Maturing a Nanobody Against a DUF4926 Domain Protein, One Mutant at a Time

The target is a DUF4926 domain-containing protein from Eubacteriales, and the surface the binder covers is a mixed one. Strands supply a greasy, partly aromatic patch, while the loops and strand ends around it carry many acidic groups and a lysine. The binder is a nanobody, a single antibody domain that reaches the target mostly through three loops, CDR1 to CDR3. All structures and binding outcomes described here come from a structure prediction model; none was measured in a laboratory.

Target sequence: MYYKQVMLYAVRTPCGEDVIEGEFVGVRTKSGNEYYGILYDVGSEELKVVVVTDSDKEVSIKYSDIESLSPESKDF
Starting binder sequence: QVQLVESGGGSVQAGGSLRLSCAASGKTSSIPTMGWFRQAPGKEREGVAALITSSGRTYYADSVKGRFTVSLDNAKNTVYLQMNSLKPEDTALYYCAALHLDRLDSGRLSRKTYWGQGTQVTVSA

This is the structural model for those sequences.
């Protein structure tokens, strides 16, 4: 067994918060949609959220369409 | 790697109650969400209720709010669905689901949703 360094993927919000893949997030889009779920597959132009109410589905959201993204604390 | 076993289905008259159980076994330590889905004949499967295992926060479809309650017994790795004030439109095959997440050495996530075999709920007028 060995200790290993691992790098984690995250999105940095305009307020300076880093949200790591696997954390729960709330995302509001400029078109007025709201999504709650697990931050997944953070890319250069978009990210995905695995929706809490349908864990078999994911939503891709472009950064340009994000009105707000908040890390979900332990309590909503 | 995760097995889900549902129980508690059956037939009731409208206005009645049923409690479904879903026992999880196997590699259950990395399951951030569990929930219940249902599928009526000729319809697509729809989400009914979901629970975040770390916080206990719950989510419900609008059609069941106030009537159904999802809960988790962490000691038994068992999620429940208490269904009250049942209506004929609640008739469906009910499935338990668990989202499993693993973090890979790359730092990326691997996800898989596990499903139970389903338990029938029938509500007569």
């Amino acid at each position: 067994m060995y200790y290993k360094q691992v790098m984690l993927y995250a999105v940095r919000t305009p307020c300076g918060e880093d949200v790591i893949e696997g954390e729960f997030v709330g995302v509001r889009t400029k078109s007025g949609n709201e999504y709650y779920g697990i931050l997944y597959d953070v890319g250069s132009e978009e990210l995905k959220v695995v929706v809490v109410t349908d864990s078999d589905k994911e939503v891709s959201i472009k950064y340009s369409d994000i009105e707000s993204l908040s890390p979900e604390s332990k309590d909503f | 790697q995760v097995q889900l076993v549902e129980s508690g289905g059956g037939s009731v008259q409208a206005g009645g109650s049923l409690r479904l159980s879903c026992a999880a076994s196997g590699k259950t330590s990395s399951i951030p969400t569990m929930g219940w889905f249902r599928q009526a004949p000729g319809k697509e499967r729809e989400g009914v209720a979901a629970l975040i295992t770390s916080s206990g926060r719950t989510y419900y479809a609008d059609s069941v709010k106030g009537r159904f309650t999802v809960s988790l017994d962490n000691a038994k790795n068992t999620v429940y669905l208490q269904m009250n004030s049942l209506k004929p439109e609640d008739t469906a095959l009910y499935y338990c689901a668990a989202l499993h997440l693993d973090r890979l050495d790359s730092g990326r996530l691997s996800r898989k949703t596990y499903w139970g075999q389903g338990t029938q709920v029938t509500v007569s007028a």

Residues are numbered sequentially along each chain shown, not by an antibody scheme.

In the starting model, binder Pro32 and Thr33 (CDR1) and Ile52 (CDR2) lie against target Phe24, with target Ile38 and Val52 nearby. Binder CDR3 handles much of the charge: Asp105 pairs with target Lys4, Arg108 with Glu21, and Arg111 with Glu58. This design is the first parent. A mutant replaces the parent only if its predicted binding is better.

Mutant 1 carries Thr33Ile in CDR1. Given this edit, the model would expect binding that is improved, so the mutant becomes the parent. Thr33 touches only target Phe24; Ile33 reaches Phe24, Ile38, Val52 and Ser55. A likely reason is that a larger, fully apolar side chain suits this greasy patch better. Elsewhere, binder Arg108 gains a salt bridge with target Asp41.

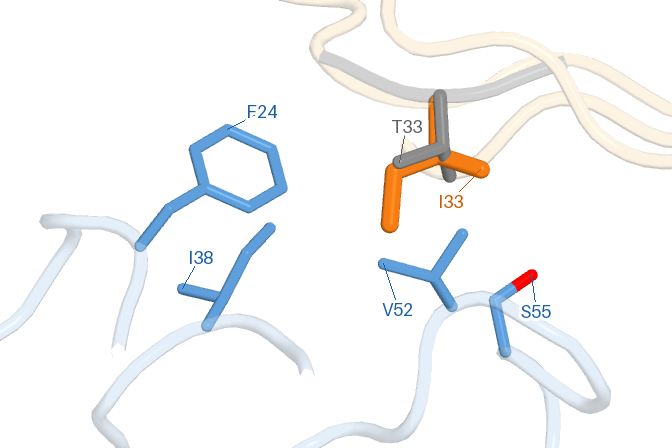
Binder Thr33Ile beside target Phe24, Ile38, Val52 and Ser55, with the old side chain gray, the new one orange and target residues blue. Throughout, dashed lines are the polar contacts of just the one model drawn; only those that persist from model to model count as bonds in the text.

Mutant 2 carries Arg108Lys in CDR3. The sequence containing this edit is predicted to bind the target with about the same tightness, and the parent stays. Arg108 packs on target Tyr9, pairs with Glu21 and Asp41, and hydrogen-bonds to the backbone of Val42. Lys108 loses that hydrogen bond but keeps both salt bridges and Tyr9, perhaps because the positive charge is what matters most here.

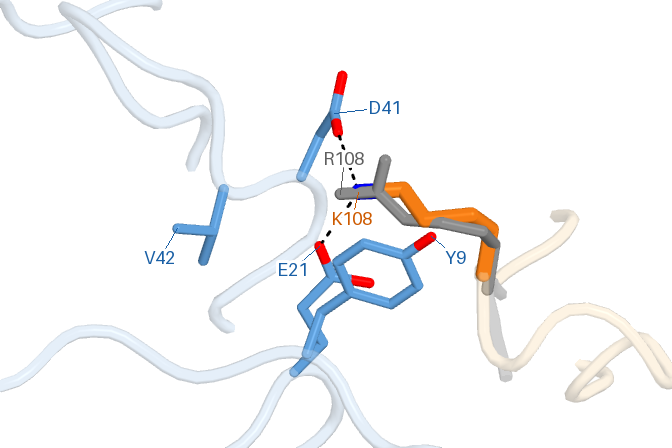
Binder Arg108Lys beside target Tyr9, Glu21, Asp41 and Val42.

Mutant 3 combines Pro32Ala in CDR1 with Leu104Asp and Thr113Asn in CDR3. For binding to the target, the set is predicted to be very harmful, and the parent stays. Pro32 packs on target Phe24 and Ile38, which Ala32 only grazes. Leu104's light touch on Val6 disappears with Asp104. Asn113 trades a hydrogen bond to Asp56 for new contacts with Ser55. The smaller Ala32 may cover the apolar patch less well, but the trial cannot divide the blame.

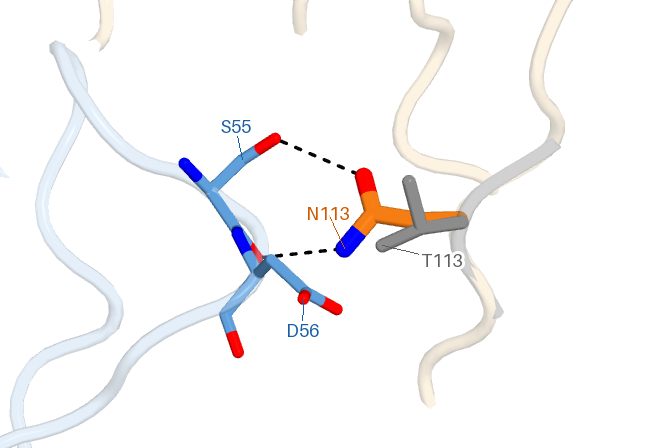
Binder Thr113Asn beside target Ser55 and Asp56.

Mutant 4 combines Ile52Gly in CDR2 with Arg103Lys and Asp105Gly in CDR3. Once these edits are adopted, the binder is predicted to bind the target much more loosely, so the parent stays. Ile52 packs on target Phe24, Tyr36 and Val52; Arg103 packs on Leu8 and hydrogen-bonds to the backbone of Glu21; Asp105 pairs with Lys4. All three replacements lose steady contact. Glycine, for one, has no side chain with which to fill the space, though the edits are not separated.

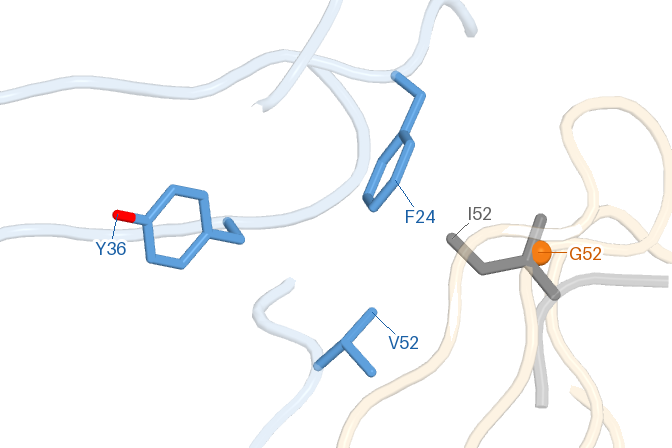
Binder Ile52Gly beside target Phe24, Tyr36 and Val52.

Mutant 5 carries three CDR3 edits: Arg103Tyr, Ser106Asn and Arg111Tyr. Together they are expected to lower affinity for the target, and the parent stays. Tyr103 only brushes Glu21 and Gly22, giving up Arg103's contacts with Leu8 and the Glu21 backbone. Residue 106 is peripheral before and after. Tyr111 still packs on Tyr40 and Val50 but meets Glu58 through a hydrogen bond instead of a salt bridge. Replacing two positive charges with neutral rings may suit this acidic edge poorly.

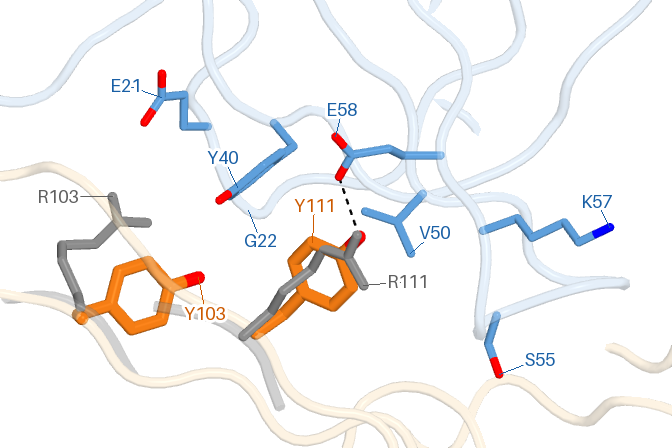
Binder Arg111Tyr and Arg103Tyr beside target Glu21, Gly22, Tyr40, Val50, Ser55, Lys57 and Glu58.

Mutant 6 combines Ser106Leu, Arg108Lys and Thr113Pro, all in CDR3. Given these edits, the model would expect binding that is diminished, and the parent stays. Leu106 touches Met7 and Tyr9 as lightly as Ser106 does, and Lys108 keeps Arg108's polar contacts. Pro113, however, merely grazes Asp56, where Thr113 makes a hydrogen bond; proline's side chain has no polar group to offer. Since Arg108Lys alone is predicted to be neutral, suspicion falls on the other two edits, which remain unseparated.

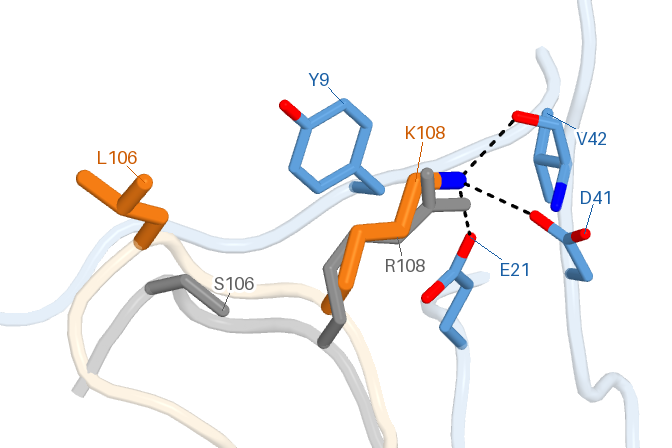
Binder Arg108Lys and Ser106Leu beside target Tyr9, Glu21, Asp41 and Val42.

Mutant 7 combines Tyr59Ile in CDR2 with Gly107Tyr and Arg108Phe in CDR3. The sequence containing these edits is predicted to bind the target far more loosely, and the parent stays. In the parent, Tyr59 packs on Tyr36, Val52 and Thr53, Gly107 lies lightly along the loop from Val6 to Tyr9, and Arg108 pairs with Glu21 and Asp41. The model gives the mutant no dependable placement, so its new contacts cannot be read. Losing the charge at 108 is one plausible contributor.

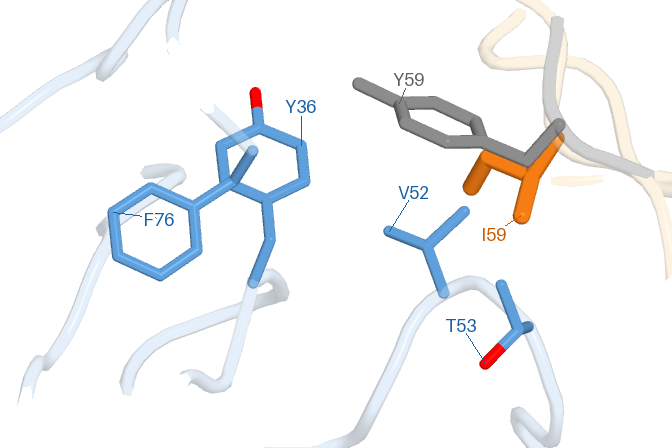
Binder Tyr59Ile, laid onto the parent's pose, beside target Tyr36, Val52, Thr53 and Phe76.

Mutant 8 pairs Pro32Ala in CDR1 with Arg108Lys in CDR3. For binding to the target, the pair is predicted to be harmful, and the parent stays. Ala32 hardly meets Phe24 and Ile38, whereas Lys108 retains its salt bridges with Glu21 and Asp41 and loses only the hydrogen bond to the Val42 backbone. With Arg108Lys neutral by itself, the shrunken apolar contact at 32 is the likelier cause.

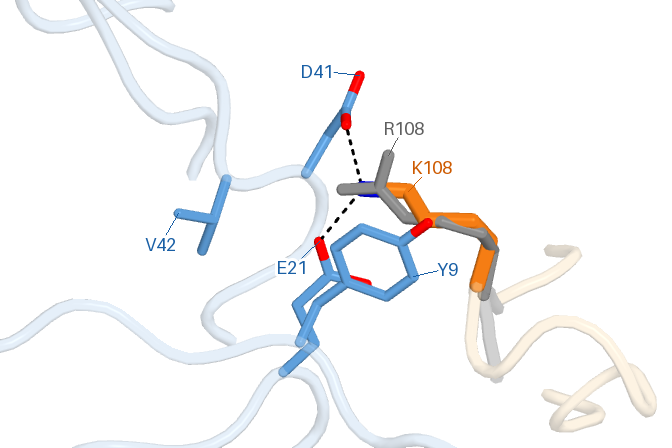
Binder Arg108Lys beside target Tyr9, Glu21, Asp41 and Val42.

Mutant 9 combines Pro32Ala and Ile33Thr in CDR1 with His100Asp in CDR3. Once these edits are adopted, the binder is predicted to bind the target more loosely, and the parent stays. Ala32 makes only slight contact with Phe24 and Ile38, and Thr33 retreats to Phe24 alone. Residue 100 has no steady target contact either way. Less apolar surface against the greasy patch fits the result, though the CDR1 edits arrive together.

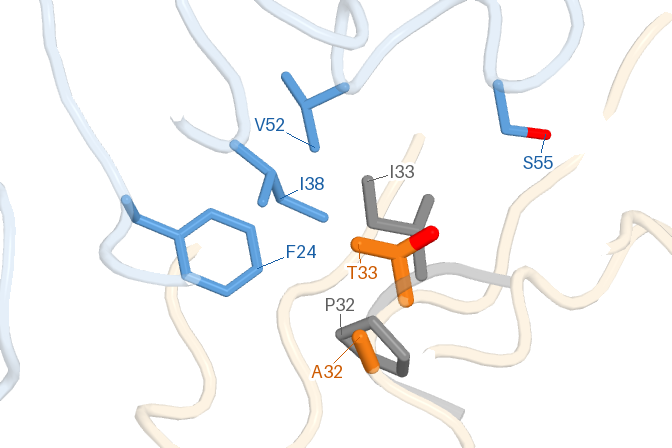
Binder Ile33Thr and Pro32Ala beside target Phe24, Ile38, Val52 and Ser55.

Mutant 10 carries Pro32Ala alone. This edit is expected to lower affinity for the target, and the parent stays. Here the change is isolated: Pro32 packs on Phe24 and Ile38, while Ala32 scarcely reaches them, and neighboring Ile33 loses Ser55. The smaller side chain probably leaves the apolar patch less well covered.

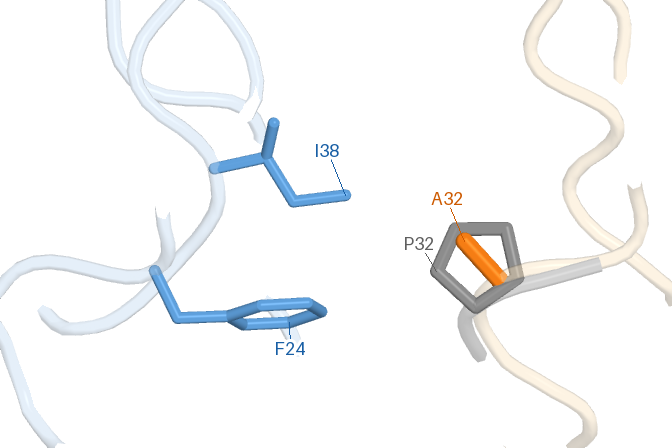
Binder Pro32Ala beside target Phe24 and Ile38.

Mutant 11 carries Gly107Arg in CDR3. Given this edit, the model would expect binding that is diminished, and the parent stays. Gly107 lies lightly against Val6, Met7, Leu8, Tyr9 and Glu21; Arg107 keeps only faint contact with Met7 and Tyr9. The long side chain may simply be too big for this close spot. A new hydrogen bond from binder Arg57 to target Ser73 does not offset the predicted loss.

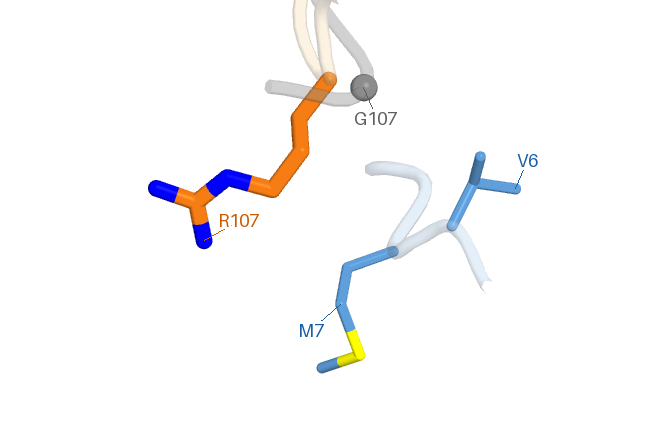
Binder Gly107Arg beside target Val6 and Met7.

Mutant 12 pairs Tyr59Ala in CDR2 with Arg108Lys in CDR3. The sequence containing these edits is predicted to bind the target more tightly, and it becomes the parent. Ala59 keeps Val52 but gives up Tyr36 and Thr53, and Lys108 again holds Glu21 and Asp41. Because Arg108Lys is neutral alone, the gain points toward Tyr59Ala or the combination. The smaller side chain makes fewer contacts itself, so the contacts do not really explain the improvement.

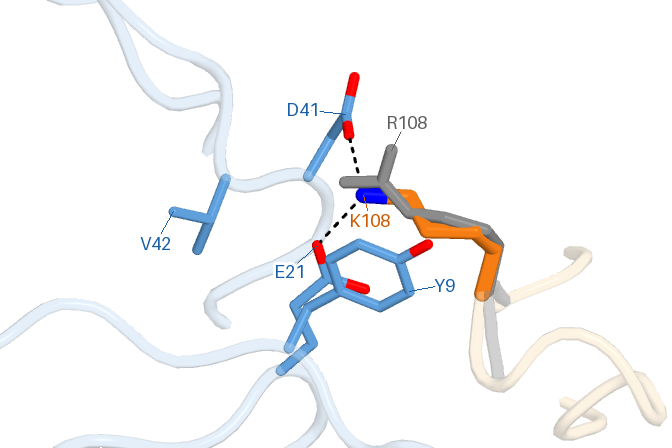
Binder Arg108Lys beside target Tyr9, Glu21, Asp41 and Val42.

Mutant 13 carries Asp105Tyr in CDR3. For binding to the target, this edit is predicted to be roughly inconsequential, and the parent stays. Asp105 forms a salt bridge with Lys4, while Tyr105 only skims it. The charge pair may therefore contribute little overall, or the tyrosine may compensate in a way the contacts do not show.

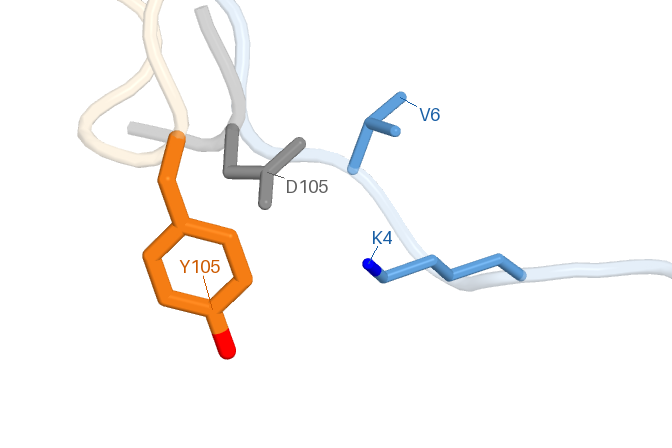
Binder Asp105Tyr beside target Lys4 and Val6.

Mutant 14 combines Ser30Asn in CDR1, Ile52Ser in CDR2 and Asp102Glu in CDR3. Once these edits are adopted, the binder is predicted to bind the target more tightly, and it becomes the parent. Residues 30 and 102 have no steady target contact before or after. Ser52 keeps Phe24 but leaves Tyr36 and Val52. Nearby, binder Ser55 gains a hydrogen bond to Glu72, and Ala59 gains Thr53. These shifts may help, but the contacts do not settle which edit matters.

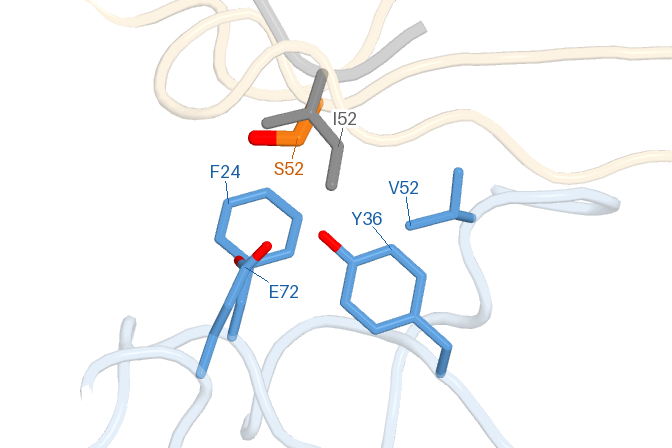
Binder Ile52Ser beside target Phe24, Tyr36, Val52 and Glu72.

Mutant 15 pairs Ser52Ile in CDR2 with Lys108Arg in CDR3. Together they are expected to lower affinity for the target, and the parent stays. Ile52 regains Tyr36 and Val52, and Arg108 regains the hydrogen bond to the Val42 backbone but loses the salt bridge with Asp41. Meanwhile, binder Ser55 loses Glu72, Arg57 loses Phe76 and Ala59 loses Thr53. Those losses nearby may outweigh the added apolar contact.

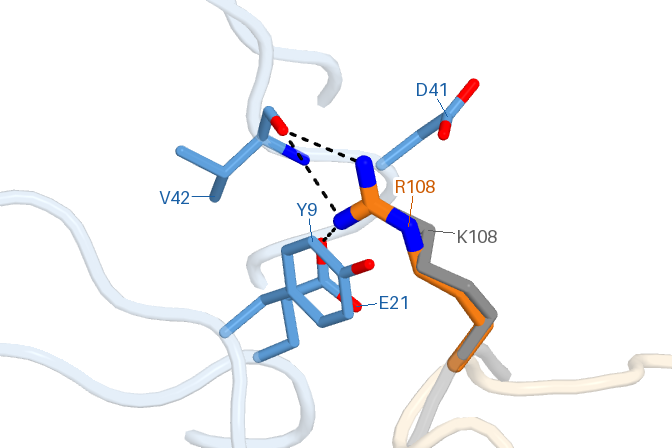
Binder Lys108Arg beside target Tyr9, Glu21, Asp41 and Val42.

Mutant 16 pairs Ser55Gln in CDR2 with Arg111Ala in CDR3. Given these edits, the model would expect binding that is diminished, and the parent stays. Gln55 packs on Glu72 rather than hydrogen-bonding to it. Ala111 stays beside Tyr40 but loses Glu58, having no charge to pair with it. That lost salt bridge is a reasonable suspect, though the edits are not separated.

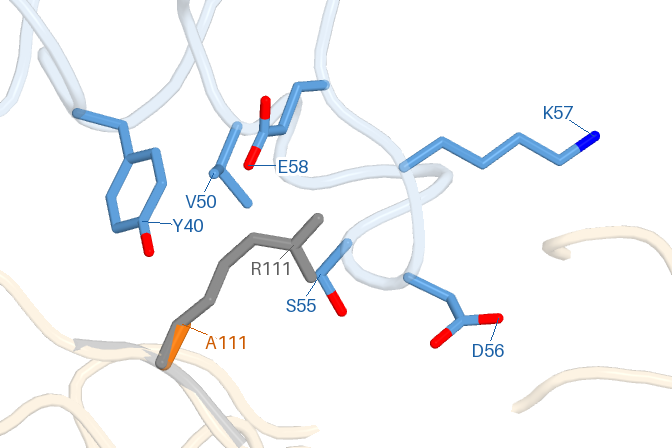
Binder Arg111Ala beside target Tyr40, Val50, Ser55, Asp56, Lys57 and Glu58.

Mutant 17 combines Ile33Leu in CDR1, Ala59Tyr in CDR2 and Lys108Arg in CDR3. The sequence containing these edits is predicted to bind the target far more loosely, and the parent stays. Leu33 keeps Phe24 and Val52 but loses Ile38 and Ser55. Tyr59 gains a hydrogen bond to Glu72 as binder Ser55 loses its own, and Arg108 gives up Asp41. The apolar patch seems less well covered, but no single edit can be blamed.

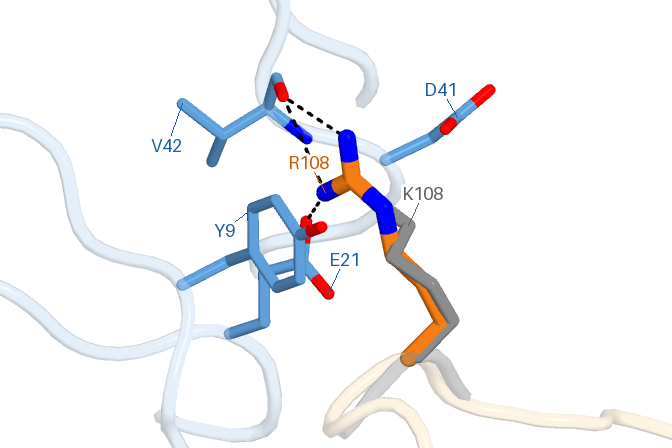
Binder Lys108Arg beside target Tyr9, Glu21, Asp41 and Val42.

Mutant 18 combines Arg103Phe, Leu109Ser and Arg111Lys, all in CDR3. For binding to the target, the set is predicted to be very harmful, and the parent stays. In the parent, Arg103 holds Leu8 and the Glu21 backbone, Leu109 packs on Glu21 and Tyr40, and Arg111 pairs with Glu58. The mutant's placement is too uncertain to show what replaces these contacts. Loss of the charge at 103 and the apolar bulk at 109 may contribute.

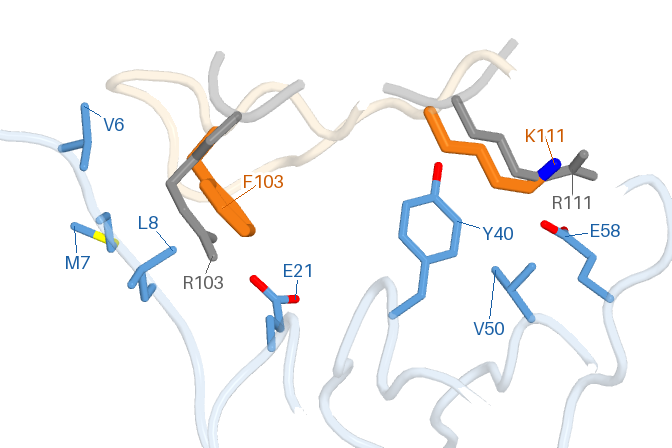
Binder Arg111Lys and Arg103Phe beside target Val6, Met7, Leu8, Glu21, Tyr40, Val50 and Glu58.

The parent left standing is mutant 14, which carries Ser30Asn, Thr33Ile, Ile52Ser, Tyr59Ala, Asp102Glu and Arg108Lys relative to the start. Its predicted binding is far better than that of the starting design.

Final binder sequence: QVQLVESGGGSVQAGGSLRLSCAASGKTSNIPIMGWFRQAPGKEREGVAALSTSSGRTAYADSVKGRFTVSLDNAKNTVYLQMNSLKPEDTALYYCAALHLERLDSGKLSRKTYWGQGTQVTVSA

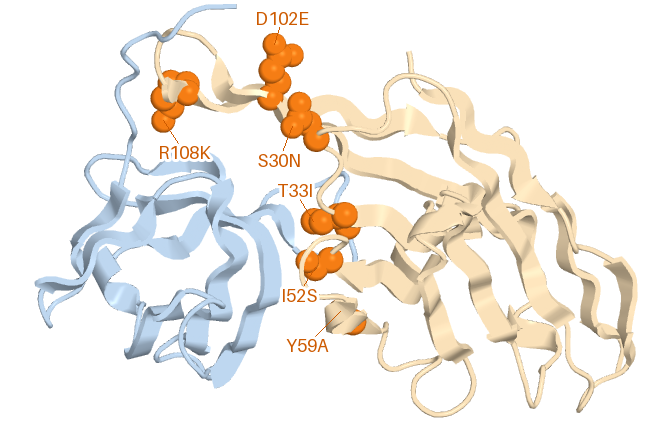
The whole final complex, with the target pale blue, the binder pale orange and the side chains that differ from the start shown as orange spheres.

What does this target want from a binder? Around target Phe24, Ile38 and Val52, the predictions favor compact apolar side chains from CDR1: proline at 32, where alanine alone is worse, and isoleucine at 33, where threonine is the weaker starting choice. Leucine at 33 appears only in a losing combination, so the case against it is weaker.

CDR2 does not reward bulk for its own sake. Small residues, Ser52 and Ala59, belong to the best predicted design, and the mutants that restore Ile52 or Tyr59 do worse, though always alongside other edits. Glycine at 52 also sits in a losing set, so small does not mean absent.

In CDR3, the predictions favor a positive charge at 108 facing target Glu21 and Asp41. Lysine and arginine are about equal in the one direct comparison. Arginines at 103 and 111, facing Leu8 with Glu21 and Tyr40 with Glu58, are worth keeping: every mutant that changes either does worse, though never with one edit alone. Leu109 and Thr113 deserve the same cautious respect. Gly107 should stay small, since arginine there is harmful by itself. Position 105 is more forgiving, as tyrosine is predicted to serve about as well as aspartate.

The things to avoid, then, are trimming Pro32, crowding Gly107 and, with less certainty, giving up the arginines that face the acidic edge. Counting contacts is not enough, because two of the predicted gains come with smaller side chains that touch less of the target.